# Designing an antibody Fv against a bacterial DUF2283 domain-containing protein

Target sequence: MRLLYDEHGDVLDVFFTEHESEVAKAGYELRKGIVLYLTAKMLPAQLTLVNYHRLTQLPAIHFDELAAHSGQIRKKLLRVVSTPPLSAILRIDPKTNYGHIMSPALLDVCVA

Starting heavy (HC) and light (LC) chains, each numbered sequentially: VH: EVQLVESGGGLVQPGKSLKLSCEASGFTISSYDMHWVRQAPGRGLESVAYISSGSSTIKYADAVKGRFTVSRDNAKNLLFLQMNILKSEDTAMYYCARDQRSLDYWGQGTMVTVSS VL: DIQMTQSPSSLPASLGDRVTINCQASQDIFYRVNWYQQKPGKAPKLLIYYISILKDGVPSRFSGSGSGRDSSFTISSLESEDIGSYYCQQSLQLPATFGPGTKLEIK

Computed backbone of the complex, before any changes:
Amino acid sequence: MRLLYDEHGDVLDVFFTEHESEVAKAGYELRKGIVLYLTAKMLPAQLTLVNYHRLTQLPAIHFDELAAHSGQIRKKLLRVVSTPPLSAILRIDPKTNYGHIMSPALLDVCVA
Amino acid sequence: EVQLVESGGGLVQPGKSLKLSCEASGFTISSYDMHWVRQAPGRGLESVAYISSGSSTIKYADAVKGRFTVSRDNAKNLLFLQMNILKSEDTAMYYCARDQRSLDYWGQGTMVTVSS
Amino acid sequence: DIQMTQSPSSLPASLGDRVTINCQASQDIFYRVNWYQQKPGKAPKLLIYYISILKDGVPSRFSGSGSGRDSSFTISSLESEDIGSYYCQQSLQLPATFGPGTKLEIK
Repeated sequence: MRLLYDEHGDVLDVFFTEHESEVAKAGYELRKGIVLYLTAKMLPAQLTLVNYHRLTQLPAIHFDELAAHSGQIRKKLLRVVSTPPLSAILRIDPKTNYGHIMSPALLDVCVA
Repeated sequence: EVQLVESGGGLVQPGKSLKLSCEASGFTISSYDMHWVRQAPGRGLESVAYISSGSSTIKYADAVKGRFTVSRDNAKNLLFLQMNILKSEDTAMYYCARDQRSLDYWGQGTMVTVSS
Repeated sequence: DIQMTQSPSSLPASLGDRVTINCQASQDIFYRVNWYQQKPGKAPKLLIYYISILKDGVPSRFSGSGSGRDSSFTISSLESEDIGSYYCQQSLQLPATFGPGTKLEIK
């Protein structure tokens, strides 16, 4: 897992190393400013957080675009976000679709 | 300062080969994905080739697939485009560009003219 | 491949005008839209990335907005140095694809 933070734009990109050779096939916005990119096999390729610092300051984040999905797509997205590596970064309650961003300590290492 | 300098363009006959180089300075290309983008005279921008920072992912435009090969020498800060079986429609200014979320720095380009 | 369209193709404008260029993708591209300026005889130059983030050193008269498939680029008050062509570009999928361009001219 590789982190790339753009301090000027306040954008955090997270790249998952086992899928680095594949560009994401599809993106899924989980909410405004949080986009999960998946490979053709529905494996995590990249996570992008726009306005990252602002998002980490919120006591709770509503993942309303994730909540709007249904059926098989929603089931797959929930599986991805609830298992490693995504579960180390995002914690989302699948019943309420509220959550928060984890692991600010990883950013302290990468920003330095 | 970040700079990219393309070289190797020129006038060539159809069916011949040409190799373009791009020299980077002010940054280490090993940390960046790189692109070749071309522009025919009076026309818009067209992606030609992409190579990831570790060379594990390479993509070509359909029009050049099988004829062009992108490569990089990260130790020397160089990007290359080997162009084989050139056609008149390959006539264009060729730019190299650095990719970090966007094509944030471009070279000034090198002109390739394919004419009999 | 994701197709990008752009309107207008040619834009005559007067100094001081507010100028807007529109771009549309063939599918949702989220924040993966960038805008480039190309002056005649020069290489393209990045102005805006991720829809609305100005590259460092780009004047504040430039701005971008958008959602889903649609994005727009605005110059709040046109200056003579802004003459040239403007391209939108998607960076969601390879190959990266560009809009056909908008030629901005002083009338």

All structures and binding effects here are computed, and none was measured in an experiment.

## Trial 1

Should swapping HC Gln100 to Met and HC Arg101 to Ala weaken binding relative to the starting design? Gln100 grazes target Leu4. Arg101 forms a salt bridge with target Asp13, hydrogen-bonds to the backbone of Leu4 and Val11, and rests against Leu4 and Asp6.

Yes, predicted binding is worse, so the start remains the running best. The variant cannot be placed reliably on the target. Losing arginine's charge and reach is the likely cause, though the two swaps are not separated.

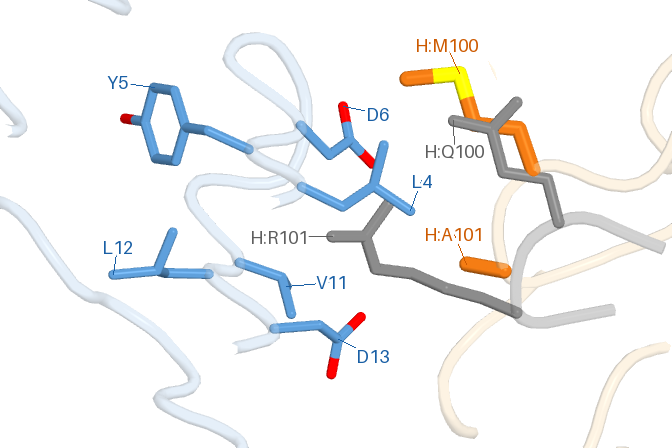
HC Arg101 to Ala and Gln100 to Met near target Leu4, Val11 and Asp13, with old side chains gray, new ones orange and target residues blue. Each close-up shows one of several predicted models, with close polar atoms joined by dashes; only those that persist from model to model count as bonds in the text.

## Trial 2

Does swapping HC Asp33 to Glu and HC Ser53 to Arg cost affinity? Neither original residue touches the target consistently.

No, predicted affinity rises, and both swaps are kept. Arg53 forms a salt bridge with target Glu20, despite lying near the positive target Arg2, and HC Gln100 settles against target Leu4. Glu33 makes no lasting contact, so the new charge pair is the more plausible explanation.

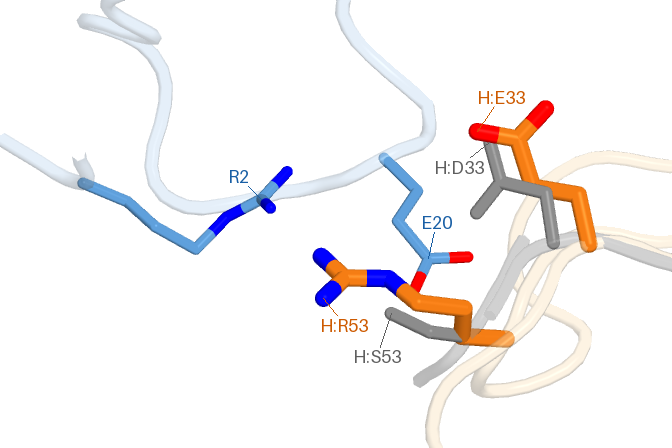
HC Ser53 to Arg and Asp33 to Glu, with target Arg2 and Glu20.

## Trial 3

Can I order HC Arg101 to His without worrying about losing binding? The arginine pairs with target Asp13, bonds to the Leu4 backbone and leans on Leu4 and Asp6.

No, predicted binding drops sharply, and the swap is discarded. No dependable binding pose emerges. Histidine is shorter and mostly neutral, so it probably cannot bridge Asp13 and the neighboring strand.

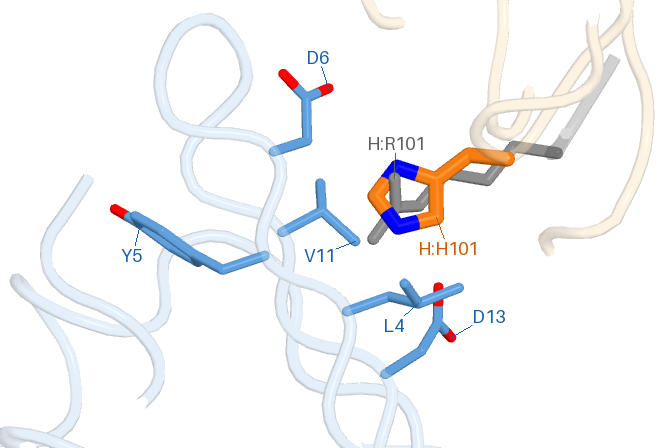
HC Arg101 to His near target Leu4, Asp6 and Asp13.

## Trial 4

Should HC Arg53 to Asp, LC Phe30 to Met and LC Tyr31 to Phe bind worse than the running best? Arg53 pairs with target Glu20. Phe30 lies on target Gly27, Glu29 and Val35, while Tyr31 touches Gly33, Val35 and Val50 and bonds to the Gly33 backbone.

Yes, the model favors the running best. Asp53 puts a negative charge beside Glu20, and Met30 retains only Gly27. Phe31 touches target Val35, Thr48 and Val50 but has no hydroxyl for the hydrogen bond. Any of these changes could contribute.

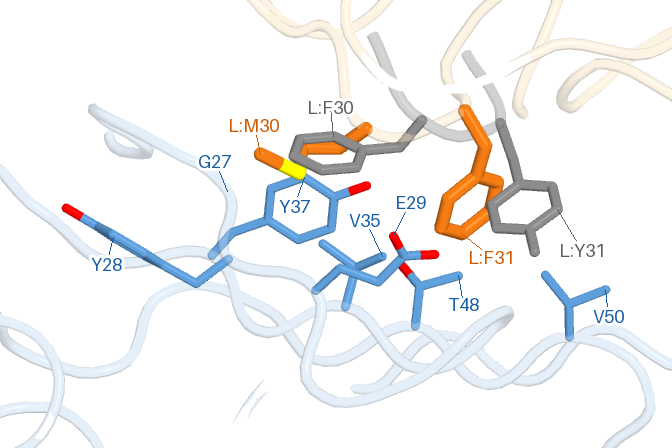
LC Tyr31 to Phe and Phe30 to Met near target Gly27, Glu29, Val35 and Val50.

## Trial 5

Is affinity lost with HC Ser52 to Lys and LC Arg32 to Tyr? Ser52 has no regular partner, and Arg32 hydrogen-bonds to target Tyr37.

Yes, the predicted loss is large, and neither swap stays. The variant's placement is too uncertain to read contacts from. Crowding by the lysine or the rigid ring is possible, but neither can be singled out.

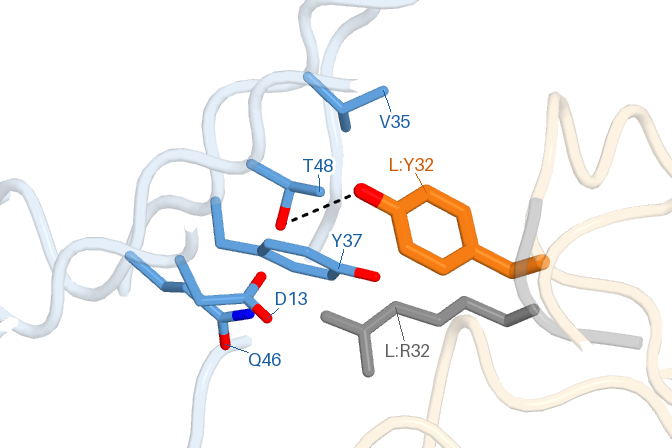
LC Arg32 to Tyr near target Tyr37 and Gln46.

## Trial 6

Can I order LC Arg32 to Lys and expect to keep binding? This replaces the residue that hydrogen-bonds to target Tyr37.

Yes, predicted binding improves greatly, making this the running best. Lys32 lies against Tyr37 and hydrogen-bonds to target Gln46. LC Phe30 shifts from target Glu29 to Tyr37, and HC Tyr50 meets target Ser21. With the charge unchanged, lysine's slimmer tip probably just fits this spot better.

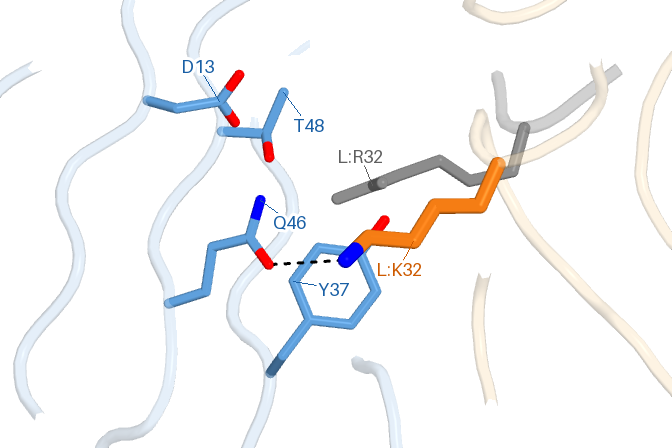
LC Arg32 to Lys near target Tyr37 and Gln46.

## Trial 7

Should HC Thr57 to Ser bind worse than the running best? This CDR-H2 threonine hydrogen-bonds to target His19 and Glu22.

No, predicted binding is about the same, and Thr57 stays. Serine keeps the bond to Glu22 and still touches His19, suggesting that threonine's methyl group adds little.

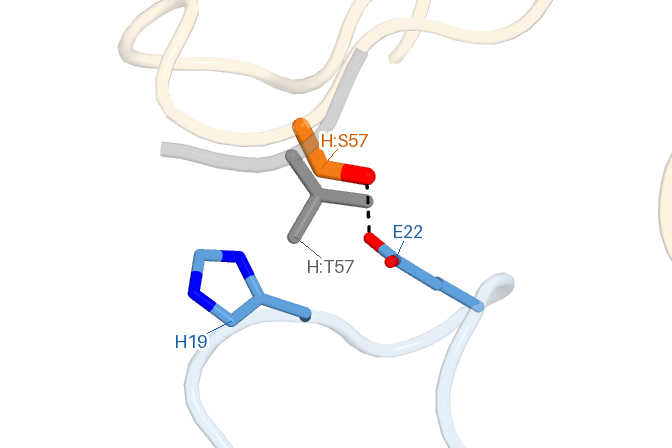
HC Thr57 to Ser near target His19 and Glu22.

## Trial 8

Does a variant with HC Gln100 to Tyr, LC Tyr50 to Gln and LC Leu94 to Glu lose affinity? Gln100 touches target Leu4, Tyr50 covers target Val11 and hydrogen-bonds to Asp13, and Leu94 sits on target Ser21.

Yes, computed affinity falls steeply, and the set is dropped. The model finds no convincing pose. Removing the Tyr50 ring could matter, as could adding a negative charge beside the target's acidic loop, around Glu20 and Glu22.

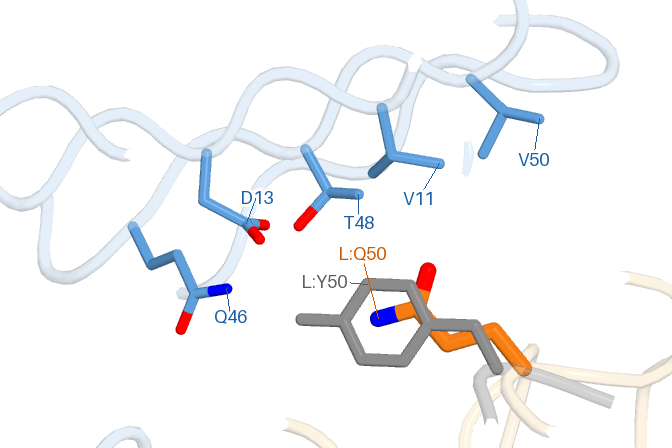
LC Tyr50 to Gln near target Val11, Asp13 and Thr48.

## Trial 9

Is it safe to order HC Tyr50 to Glu, HC Arg101 to His and LC Tyr49 to Gln together? Tyr50 touches target Ser21, Arg101 holds target Asp13 and the Leu4 and Val11 backbone, and the framework Tyr49 bonds to target Asp6.

No, binding is predicted to be far weaker, so the running best stands. The complex cannot be modelled with confidence. His101 alone had a similar effect in trial 3, so this says little about the tyrosines.

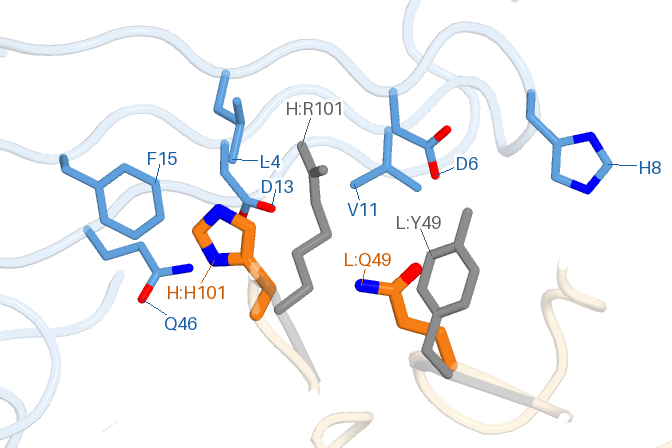
HC Arg101 to His and LC Tyr49 to Gln, laid onto the earlier design's pose, near target Leu4, Asp6 and Asp13.

## Trial 10

Should LC Leu92 to Phe bind worse than the running best? This CDR-L3 leucine rests on target Tyr37.

No, the two are predicted to bind about equally, and Leu92 stays. The ring keeps Tyr37 and adds target Ala26. LC Ile53 gains target Val11, while LC Phe30 loses target Val35, so the changes may cancel.

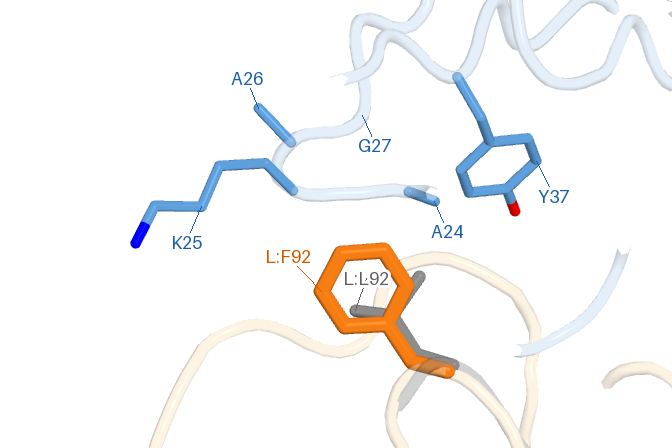
LC Leu92 to Phe near target Ala26 and Tyr37.

## Trial 11

Do HC Asp99 to Asn, LC Leu92 to Phe and LC Gln93 to Arg cost affinity? Asp99 has no stable contact, Leu92 touches target Tyr37, and Gln93 only brushes target Ala24 and Lys25.

No, modelled affinity increases, and all three are carried forward. Asn99 hydrogen-bonds to target Glu20, Arg93 bonds to the backbone of Ala24 and Lys25, and Phe92 touches both along with Tyr37. HC Glu33, Arg53 and Arg101 also gain bonds to the acidic loop, although LC Tyr31 lets go of target Gly33.

Removing a negative charge near Glu20 plausibly helps. Phe92 alone was neutral, which points toward the other swaps or the combination.

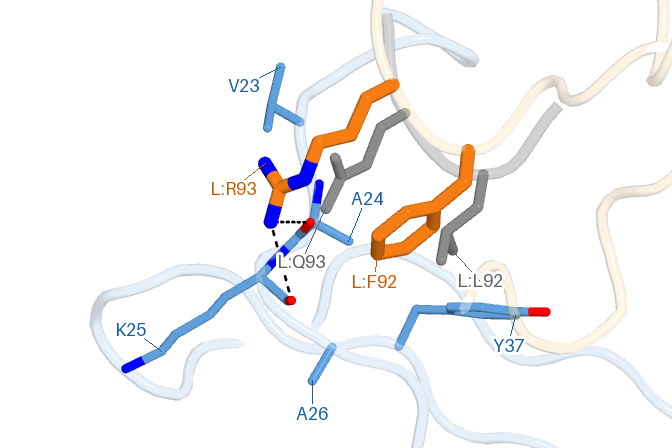
LC Leu92 to Phe and Gln93 to Arg near target Ala24, Lys25 and Tyr37.

## Trial 12

Can I order LC Val33 to Leu without risking binding? This CDR-L1 valine makes no consistent target contact.

Yes, predicted binding improves, and Leu33 joins the running best. It has no lasting contact either, but LC Phe30 trades packing against target Tyr37 for a hydrogen bond from its own backbone. The leucine may adjust the loop's shape, though the contacts do not establish why it helps.

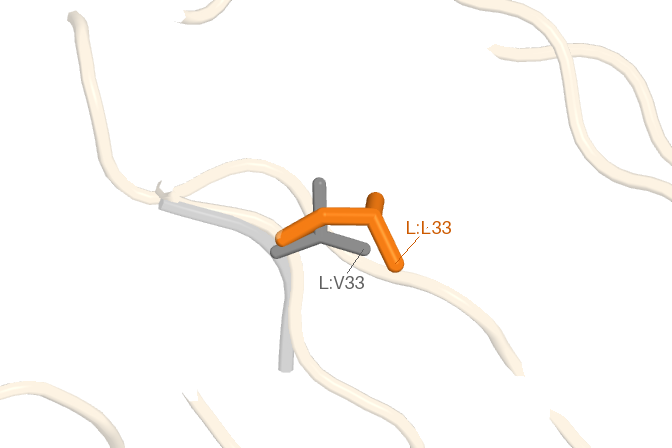
LC Val33 to Leu, with no target residue close enough to draw.

## Trial 13

Should HC Glu33 to Leu, HC Gln100 to Trp and LC Lys32 to Ile bind worse than the running best? Glu33 now hydrogen-bonds to target Ser21 and the backbone of Glu20 and Ser21. Gln100 touches target Leu4, and Lys32 engages target Tyr37 and Gln46.

Yes, far worse in the prediction, and none is kept. Leu33, Trp100 and Ile32 touch Glu20, Leu4 and Tyr37 respectively, but the hydrogen bonds at positions 33 and 32 vanish, as do those from HC Arg53 and Asn99. Hydrophobic contact seems a poor substitute for this polar network.

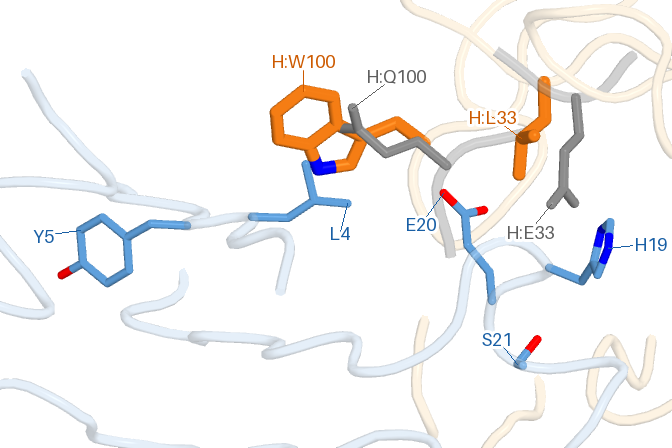
HC Glu33 to Leu and Gln100 to Trp near target Leu4, Glu20 and Ser21.

## Trial 14

Does LC Lys32 to Asn lose affinity? The lysine runs along target Tyr37 and bonds to Gln46.

Yes, predicted affinity declines, so Lys32 remains. Asn32 bonds to Tyr37 but not Gln46, and the pose shifts. LC Phe30 and Tyr31 gain contacts, while HC Glu33 loses its bonds to target Glu20 and Ser21. Asparagine is probably too short to do lysine's job.

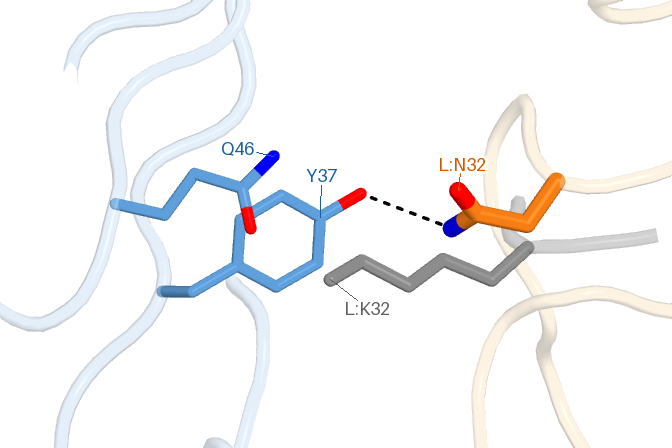
LC Lys32 to Asn near target Tyr37 and Gln46.

## Trial 15

Can I order HC Arg53 to Asp with HC Arg101 to Tyr and keep binding? Arg53 bonds to the target Glu18 backbone. Arg101 pairs with target Asp13 and hydrogen-bonds to Leu4, Val11 and Glu20.

No, a large drop is predicted, and both arginines stay. Tyr101 bonds to the backbone of target Leu4, Asp6 and Val11 but cannot form the salt bridge. Asp53 finds no partner, and HC Glu33 loses its hydrogen bonds. Giving up two positive charges against an acidic surface likely outweighs the ring's contacts.

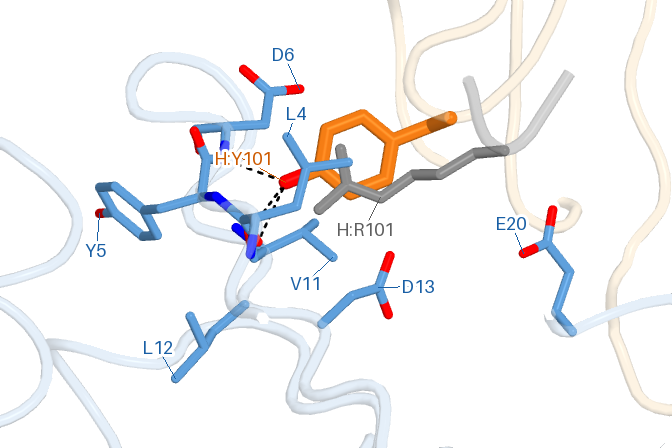
HC Arg101 to Tyr near target Leu4, Asp6, Val11 and Asp13.

## Trial 16

Should LC Leu54 to Val bind worse than the running best? This CDR-L2 leucine only skims target His8.

No, computed binding is essentially unchanged, and Leu54 stays. Valine is just as loosely associated with His8, so this side chain probably contributes little.

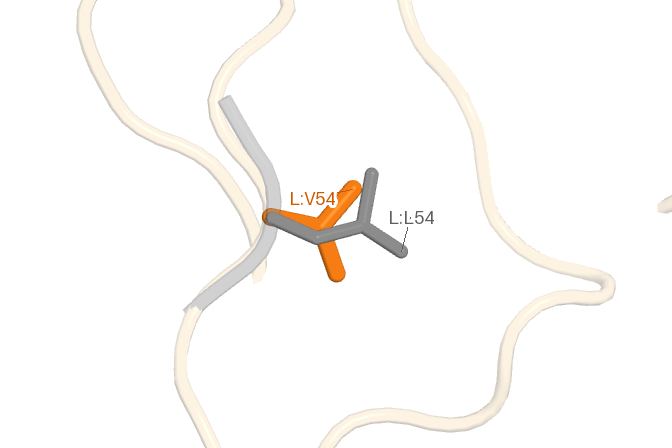
LC Leu54 to Val, with no target residue near enough to show.

## Trial 17

Is affinity lost with HC Arg101 to Glu, LC Phe30 to Leu and LC Asp56 to Pro? Arg101 forms the salt bridge with target Asp13. Phe30 lies on target Ala26 and Gly27, its backbone bonding to Tyr37, and Asp56 touches target His8.

Yes, predicted affinity falls heavily, and the running best is unchanged. Glu101 reaches target Phe15 and Gln46 but puts a negative charge beside Asp13. Leu30 keeps Gly27 and the Tyr37 bond, and Pro56 still touches His8. The charge reversal is therefore the leading suspect.

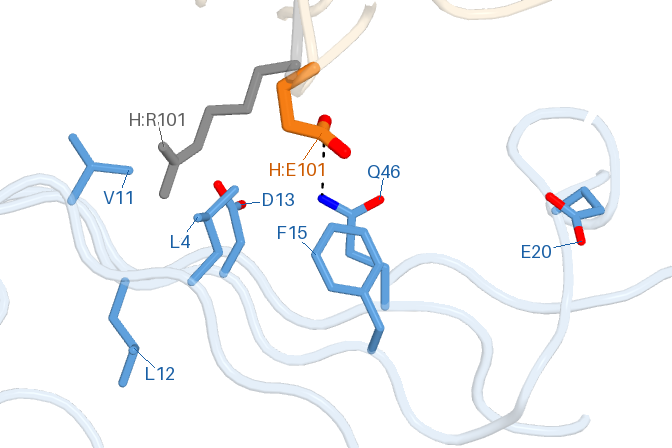
HC Arg101 to Glu near target Asp13, Phe15 and Gln46.

## Trial 18

Can I order LC Asp56 to Asn without worrying about binding? The aspartate rests against target His8.

Yes, predicted binding holds steady, though with no gain Asp56 is retained. Asparagine makes the same contact, suggesting that charge matters little here.

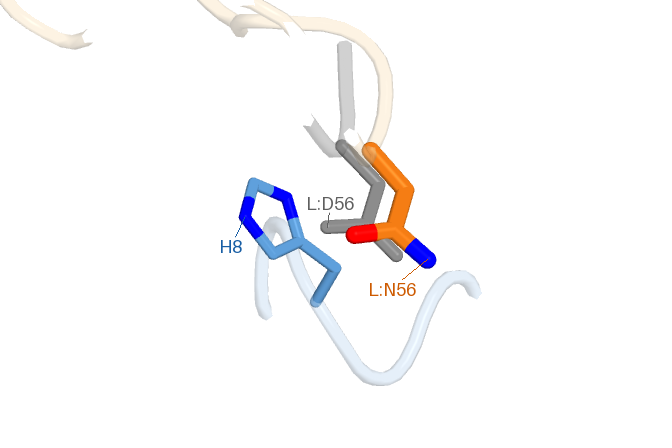
LC Asp56 to Asn beside target His8.

## What the target wants from a binder

The overall best design comes from trial 12 and is predicted to bind far better than the start, with a confidently modelled interface. It carries HC Asp33 to Glu, Ser53 to Arg and Asp99 to Asn, plus LC Arg32 to Lys, Val33 to Leu, Leu92 to Phe and Gln93 to Arg.

Final sequences: VH: EVQLVESGGGLVQPGKSLKLSCEASGFTISSYEMHWVRQAPGRGLESVAYISRGSSTIKYADAVKGRFTVSRDNAKNLLFLQMNILKSEDTAMYYCARNQRSLDYWGQGTMVTVSS VL: DIQMTQSPSSLPASLGDRVTINCQASQDIFYKLNWYQQKPGKAPKLLIYYISILKDGVPSRFSGSGSGRDSSFTISSLESEDIGSYYCQQSFRLPATFGPGTKLEIK

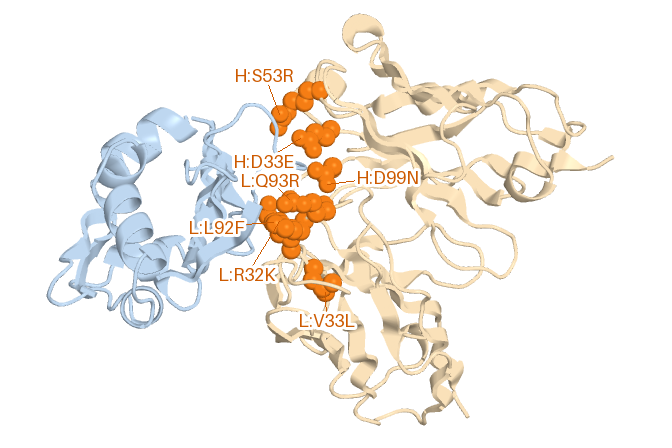
The whole final complex, with the target pale blue, the binder pale orange and side chains that differ from the start as orange spheres.

The predictions favor two positively charged anchors. HC Arg101 pairs with target Asp13 and grips the Leu4 and Val11 backbone, and every variant lacking it fares worse. LC Lys32 lies along target Tyr37 and reaches Gln46, outperforming both arginine and asparagine in single swaps.

Along the target stretch from Glu18 to Ala24, they favor hydrogen-bonding side chains: HC Glu33, Arg53 and Asn99, and LC Arg93. These arrived in groups, so their individual value is uncertain. Aromatic LC residues 30, 31, 49 and 50 cover the target's strands and seem worth keeping, although none was changed alone. Behind the interface, leucine is preferred to valine at LC 33.

Conservative swaps at HC 57 and LC 54, 56 and 92 make little predicted difference on their own. The predictions argue against acidic residues at HC 53 or 101, against shortening LC Lys32, and against trading the polar network for hydrophobic bulk.